Designing a nanobody against phenylalanine--tRNA ligase beta subunit

The target is the phenylalanine--tRNA ligase beta subunit from the Parcubacteria group, possibly a single domain of it: MWNLLKIFHKKNDHLAGNRFPLVVVGQIIEIKKHPEADKLTIVKVDIGDKQLDIVCGANNIEVGQFVPVALEGAHLPSGVVISSKEIRGQISKGMLCSAQELGLGEDHEGIMILDKSIVKQPGQSLDSYLNNK

The starting nanobody, numbered sequentially like the target, is: QVQLVESGGGLVQAGGSLRLSCTASGRIDDDYQMAWFRQAPGKEREFLATVVWGDGNTYYMDSVKGRFTISRDKGKNTVYLQMDSLKPEDTAVYYCTATDVVINRYSYWGQGTQVTVSS

Here is the predicted structure of the unmutated complex.
Amino acid sequence: MWNLLKIFHKKNDHLAGNRFPLVVVGQIIEIKKHPEADKLTIVKVDIGDKQLDIVCGANNIEVGQFVPVALEGAHLPSGVVISSKEIRGQISKGMLCSAQELGLGEDHEGIMILDKSIVKQPGQSLDSYLNNK
Amino acid sequence: QVQLVESGGGLVQAGGSLRLSCTASGRIDDDYQMAWFRQAPGKEREFLATVVWGDGNTYYMDSVKGRFTISRDKGKNTVYLQMDSLKPEDTAVYYCTATDVVINRYSYWGQGTQVTVSS
Repeated sequence: MWNLLKIFHKKNDHLAGNRFPLVVVGQIIEIKKHPEADKLTIVKVDIGDKQLDIVCGANNIEVGQFVPVALEGAHLPSGVVISSKEIRGQISKGMLCSAQELGLGEDHEGIMILDKSIVKQPGQSLDSYLNNK
Repeated sequence: QVQLVESGGGLVQAGGSLRLSCTASGRIDDDYQMAWFRQAPGKEREFLATVVWGDGNTYYMDSVKGRFTISRDKGKNTVYLQMDSLKPEDTAVYYCTATDVVINRYSYWGQGTQVTVSS
């Protein structure tokens, strides 16, 4: 099994040593209600060099928290591929991830909340965050 | 809320083709992604391909790109996997999934269909 993982990473050498390509740490800077969907929010997230608007259906987030952000093109273990898309009339530029979606736990009800004492900066890779734990 | 039934599996000789179908019972909204996975005996489950329900955009793992084609028919509430140039190493149980990537964040799974590719 270990050898197959190394072979997979080698075939995707732009992703070598990267368990979660295109998943970064983001800081939530604003949460607004979605104008067309009562169960959704529009979350503005700082990823270091820019801010993204992301449509989110989870209820467990607050301004100031650090969360995993899957960027356009990310492939999640669930088979989900992330694209910029319109969701109920609002453009979403990524996805906030739960622990289950990342294969890091069983919680799929809420967004994974990262320990801010470990975060180096918004925009760092999720792999970099996880290596400092 | 969503139930998935796969069909089209069976025994085929190497070099042959099969088309798998997966029909959903229940509403599939445009924000869903439908995918195929497989699991060979003694191996971990392997992602193969995804189609976005709303716009039909597709994504493939390199291991099957060029041989397998995912597609969907919204009118029949069905996703397909066309498998060409089959090899013995494609022998596995094939699973269909449907994932609500916005609200429920749940992946629904079918029971699977066996594909056996003989030499």

Every structure and binding effect here is a model's prediction, presumably reasonable but not measured.

What does Asp29Ser + Ser107Asn do to the starting nanobody? Asp29 in CDR1 grazes target Arg88, and Ser107 in CDR3 grazes target Ser78.

Result: The variant ranks better and becomes the current lead. Ser29 has no steady contact, Asn107 packs against Ser78, and binder Asp31 gains a salt bridge to Arg88. Either change could be responsible.

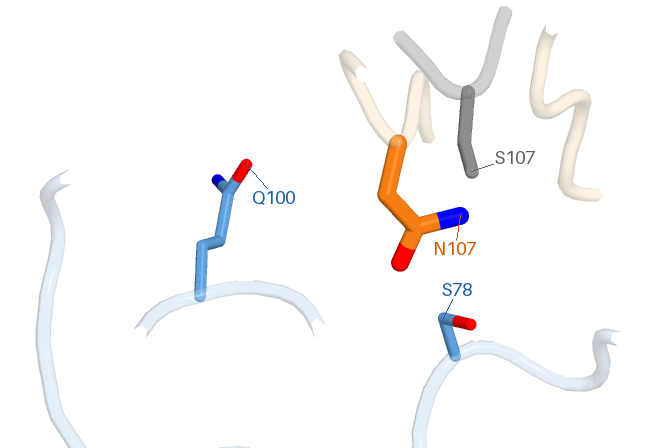
Ser107Asn near target Ser78 and Gln100, with the old side chain gray, the new one orange and target residues blue. Each close-up shows one of several predicted models, with close polar atoms joined by dashes; the discussion ignores those that don't recur across predictions.

How does Gln33Asn + Asn107Leu compare? Gln33 in CDR1 rests on target Val80 and hydrogen-bonds to the backbone of target Val81, while Asn107 meets Ser78.

Result: Computed binding goes down sharply, and no reliable complex emerges. The shorter Asn33 may miss the backbone, or leucine may suit Ser78 poorly.

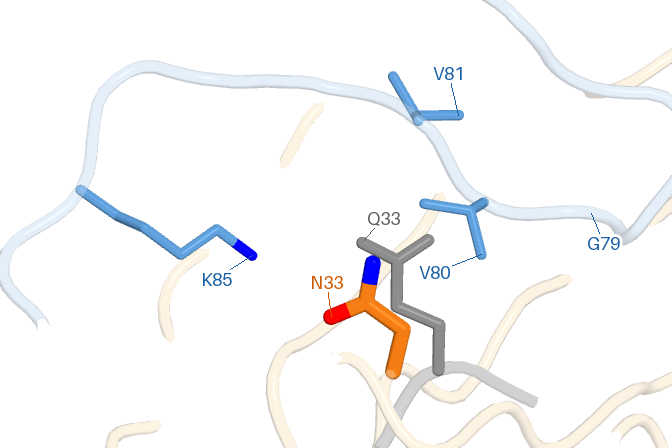
Gln33Asn with target Gly79, Val80, Val81 and Lys85.

What about Asn104Gly + Arg105Tyr in CDR3? In the current lead, both residues only brush target His108.

Result: This ranks far worse, with no dependable placement. In the starting design Arg105 forms a salt bridge with target Glu101, which tyrosine cannot do, but glycine might also loosen the loop.

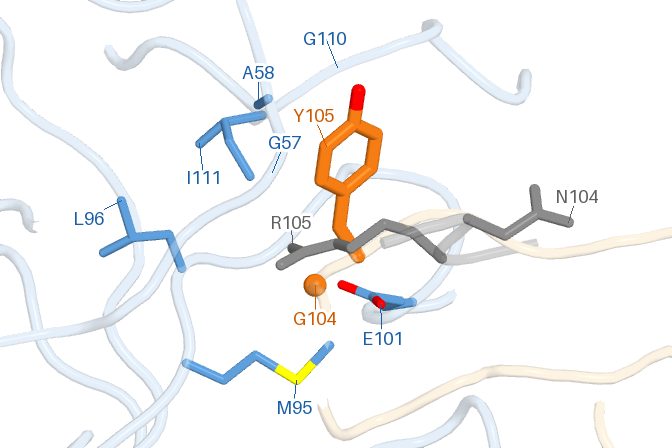
Asn104Gly + Arg105Tyr with target Met95, Leu96 and Glu101.

What follows from Asp31Ser + Gln33Asp? These CDR1 residues supply the Arg88 salt bridge and the contacts with Val80 and Val81.

Result: The predicted effect is strongly negative, and the binding mode is uncertain. Serine lacks the charge to pair with Arg88, and aspartate puts a charge beside nonpolar valines, so both may contribute.

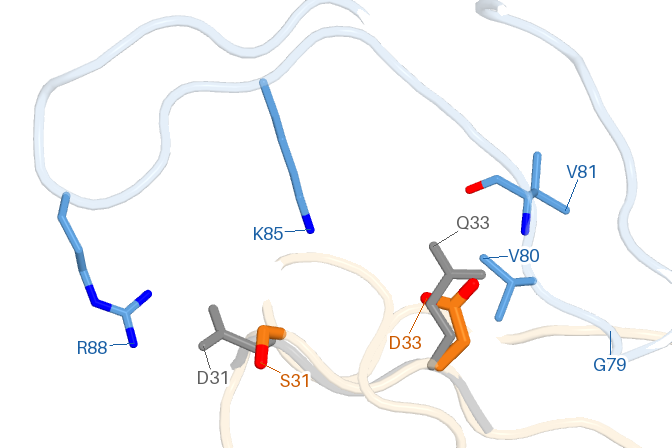
Asp31Ser + Gln33Asp, laid onto the current lead's pose, with target Val80, Val81 and Arg88.

How does Asp31Asn + Tyr59Asn fare? Asp31 pairs with Arg88, and Tyr59 in CDR2 lies against Val81.

Result: The pair is predicted to weaken binding greatly, leaving no trustworthy pose. Losing the charge, the aromatic ring or both could explain it.

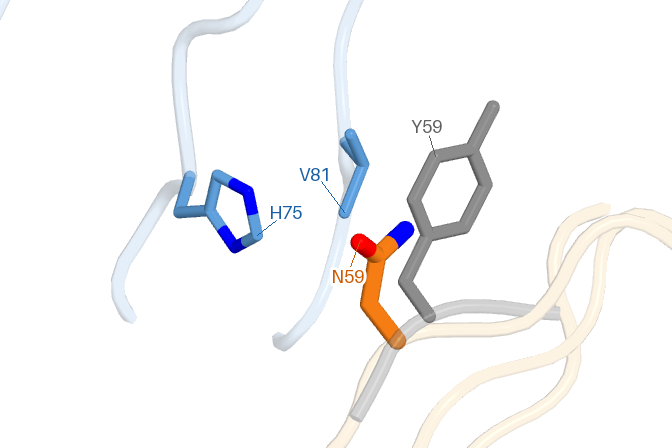
Tyr59Asn with target His75 and Val81.

What does Tyr106Trp do? This CDR3 tyrosine packs against target Gln100 and His108.

Result: The variant ranks far worse, and the model cannot dock it with confidence. The larger ring system may not fit here.

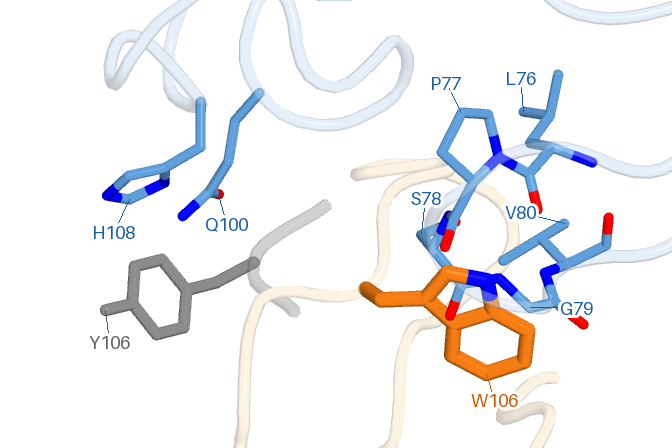
Tyr106Trp, laid onto the current lead's pose, with target Ser78, Gln100 and His108.

How does Tyr59Leu compare? It swaps the ring on Val81 for a branched, nonpolar side chain.

Result: Computed binding drops steeply, without a convincing complex. Nonpolar character alone seems insufficient, so tyrosine's reach or flat shape may matter.

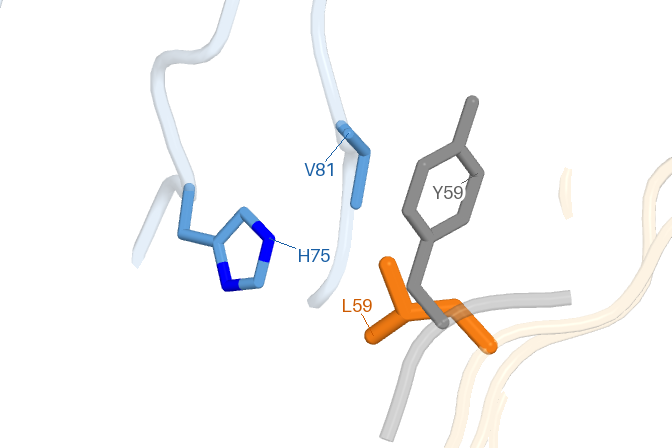
Tyr59Leu with target His75 and Val81.

What happens with Gln33Asn + Asn107Ser? Gln33 holds Val80 and the Val81 backbone, and position 107, against Ser78, returns to its starting residue.

Result: This is predicted to diminish binding severely, and the placement is unreliable. Since the starting design docks with Ser107, suspicion falls on Gln33Asn, though it is not tested alone.

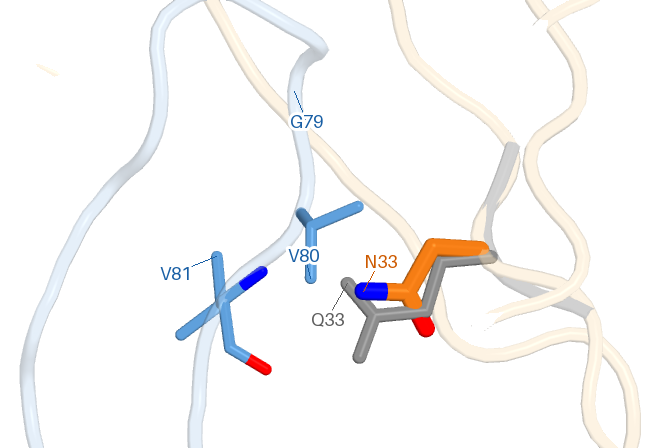
Gln33Asn with target Gly79, Val80 and Val81.

And Tyr59Thr? A small, branched side chain with a hydroxyl replaces the ring on Val81.

Result: It ranks worse. Thr59 still touches Val81, binder Thr50 joins it there, and Asn107 hydrogen-bonds to the Ser78 backbone. These contacts apparently do not make up for the broad aromatic surface.

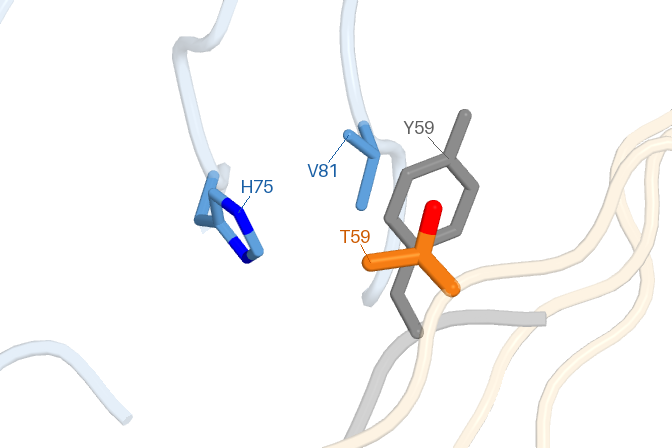
Tyr59Thr with target His75 and Val81.

What is the effect of Ala35Arg? Ala35, in CDR1, has no lasting contact with the target.

Result: The predicted effect is large and negative. Arg35 hydrogen-bonds to the Ser78 backbone and packs on target Gly79, and Gln33 adds packing on Val81. However, framework Phe37 loses Ser78 and Gly79, and the Asp31 salt bridge disappears. The long arginine probably crowds out existing contacts.

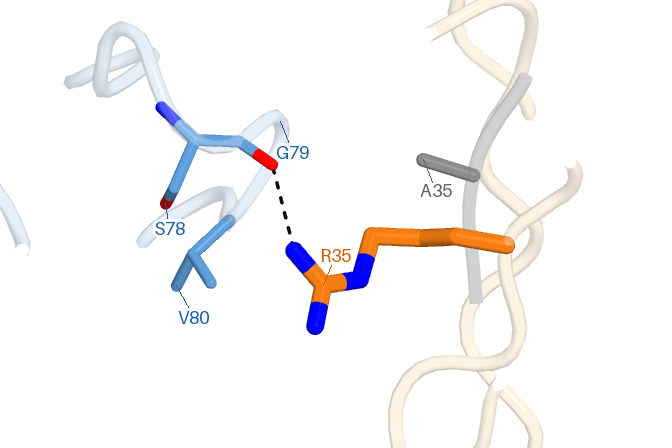
Ala35Arg with target Ser78, Gly79 and Val80.

How does Val101Trp fare? This CDR3 valine sits against target Val80.

Result: The variant ranks far worse. Trp101 reaches target Val80, Ile82, Lys85 and Met95, and Tyr59 gains His75, yet Asp31 loses Arg88 and Tyr106 loses Gln100. The extra bulk may buy local packing at the expense of the wider fit.

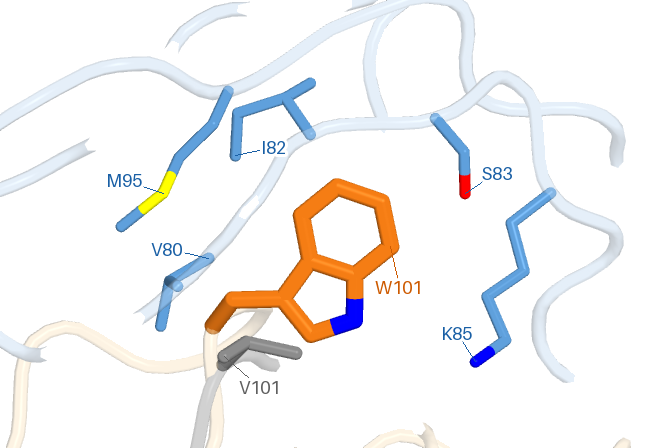
Val101Trp with target Val80, Ile82, Lys85 and Met95.

What about Tyr106Asn? A small amide replaces the ring that lies on Gln100 and His108.

Result: The change is predicted to strengthen binding, and this variant becomes the current lead. Asn106 only skims His108, so the contacts do not explain the gain. Together with the tryptophan result, it suggests that less bulk suits this position.

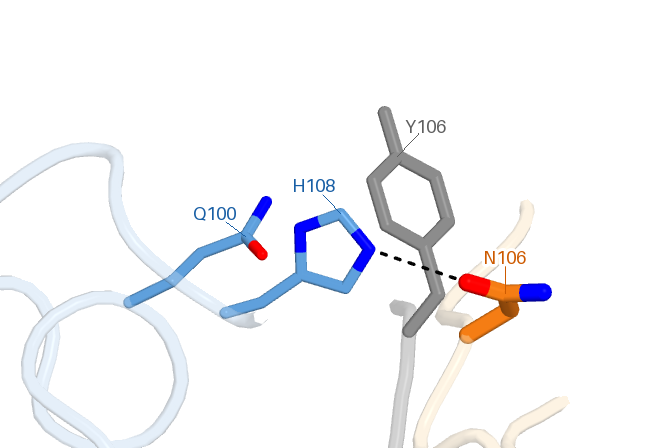
Tyr106Asn with target Gln100 and His108.

What does Val52Gly + Thr99Tyr do? Val52 in CDR2 lightly touches target Lys85, and Thr99 in CDR3 packs against Val80.

Result: Computed binding falls a long way, and no pose is credible. Tyrosine may be too large beside Val80, or glycine may remove support from CDR2.

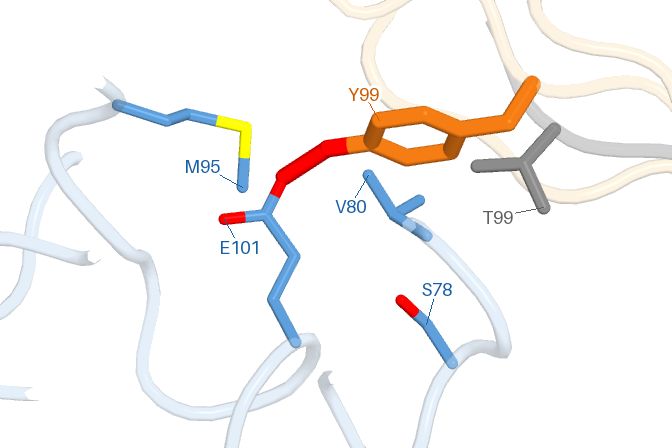
Thr99Tyr with target Ser78, Val80, Met95 and Glu101.

How does Tyr59Asn + Val102Tyr compare? Tyr59 covers Val81, and Val102 in CDR3 nestles against target Leu40 and Ile87.

Result: It ranks far worse, with the docking left in doubt. Other replacements of Tyr59 rank worse on their own, so this says little about whether tyrosine fits at 102.

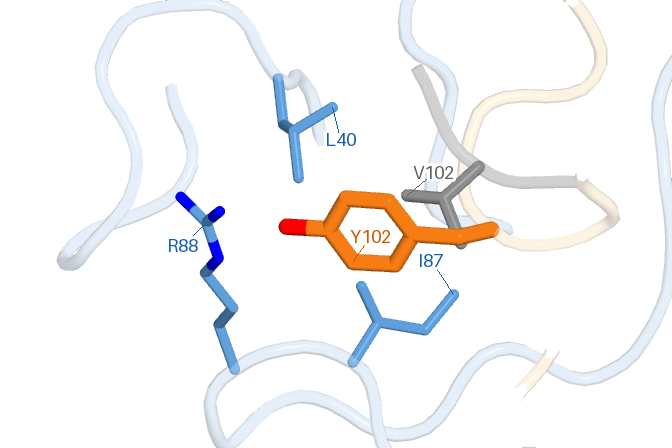
Val102Tyr with target Leu40, Ile87 and Arg88.

What happens with Asp31Glu? The side chain that pairs with Arg88 keeps its charge and grows by one carbon.

Result: This is predicted to weaken binding greatly. Glu31 hardly meets Arg88 and the nanobody shifts, with Val102 gaining target Val55 and Arg105 losing Met95. The salt bridge seems to depend on length as well as charge.

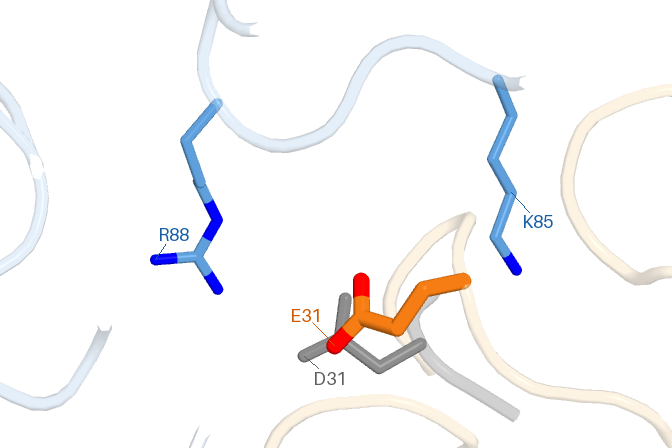
Asp31Glu with target Lys85 and Arg88.

The best design carries Asp29Ser + Tyr106Asn + Ser107Asn. It ranks far better than the start, and its predicted interface is moderately confident: QVQLVESGGGLVQAGGSLRLSCTASGRISDDYQMAWFRQAPGKEREFLATVVWGDGNTYYMDSVKGRFTISRDKGKNTVYLQMDSLKPEDTAVYYCTATDVVINRNNYWGQGTQVTVSS

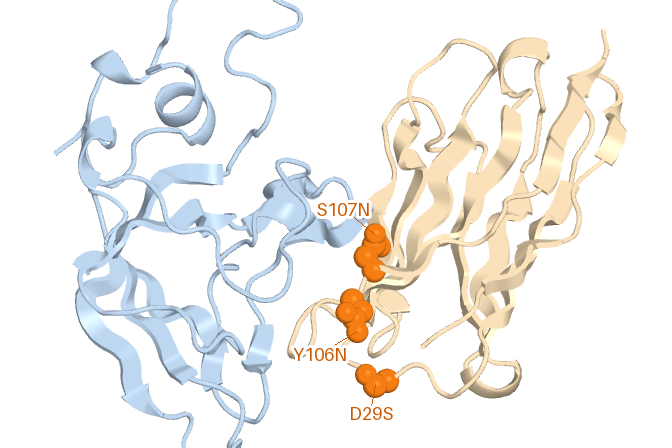
The whole final complex, with the target pale blue, the binder pale orange and side chains that differ from the start as orange spheres.

The predictions favor a binder that fits closely around target residues Ser78 to Val81. Binder Gln33, Thr50 and Thr97 hydrogen-bond to the backbone there, aromatic Phe37, Phe47 and Tyr59 pack along it, and compact Thr99 and Val101 meet Val80. Around this core, Val102 offers a nonpolar surface to target Leu40 and Ile87, Asp31 pairs with target Arg88, and Arg105 pairs with target Glu101 while hydrogen-bonding to the Leu96 backbone. Several of these roles rest on modelled contacts rather than isolated changes.

The predictions also favor asparagine at binder position 106 and, as a pair, Ser29 and Asn107. They argue against bulky replacements at 35, 101 and 106, smaller side chains at 59, a longer acid at 31 and, less certainly, a shorter side chain at 33. New contacts appear to be a poor trade when they cost the ones already in place.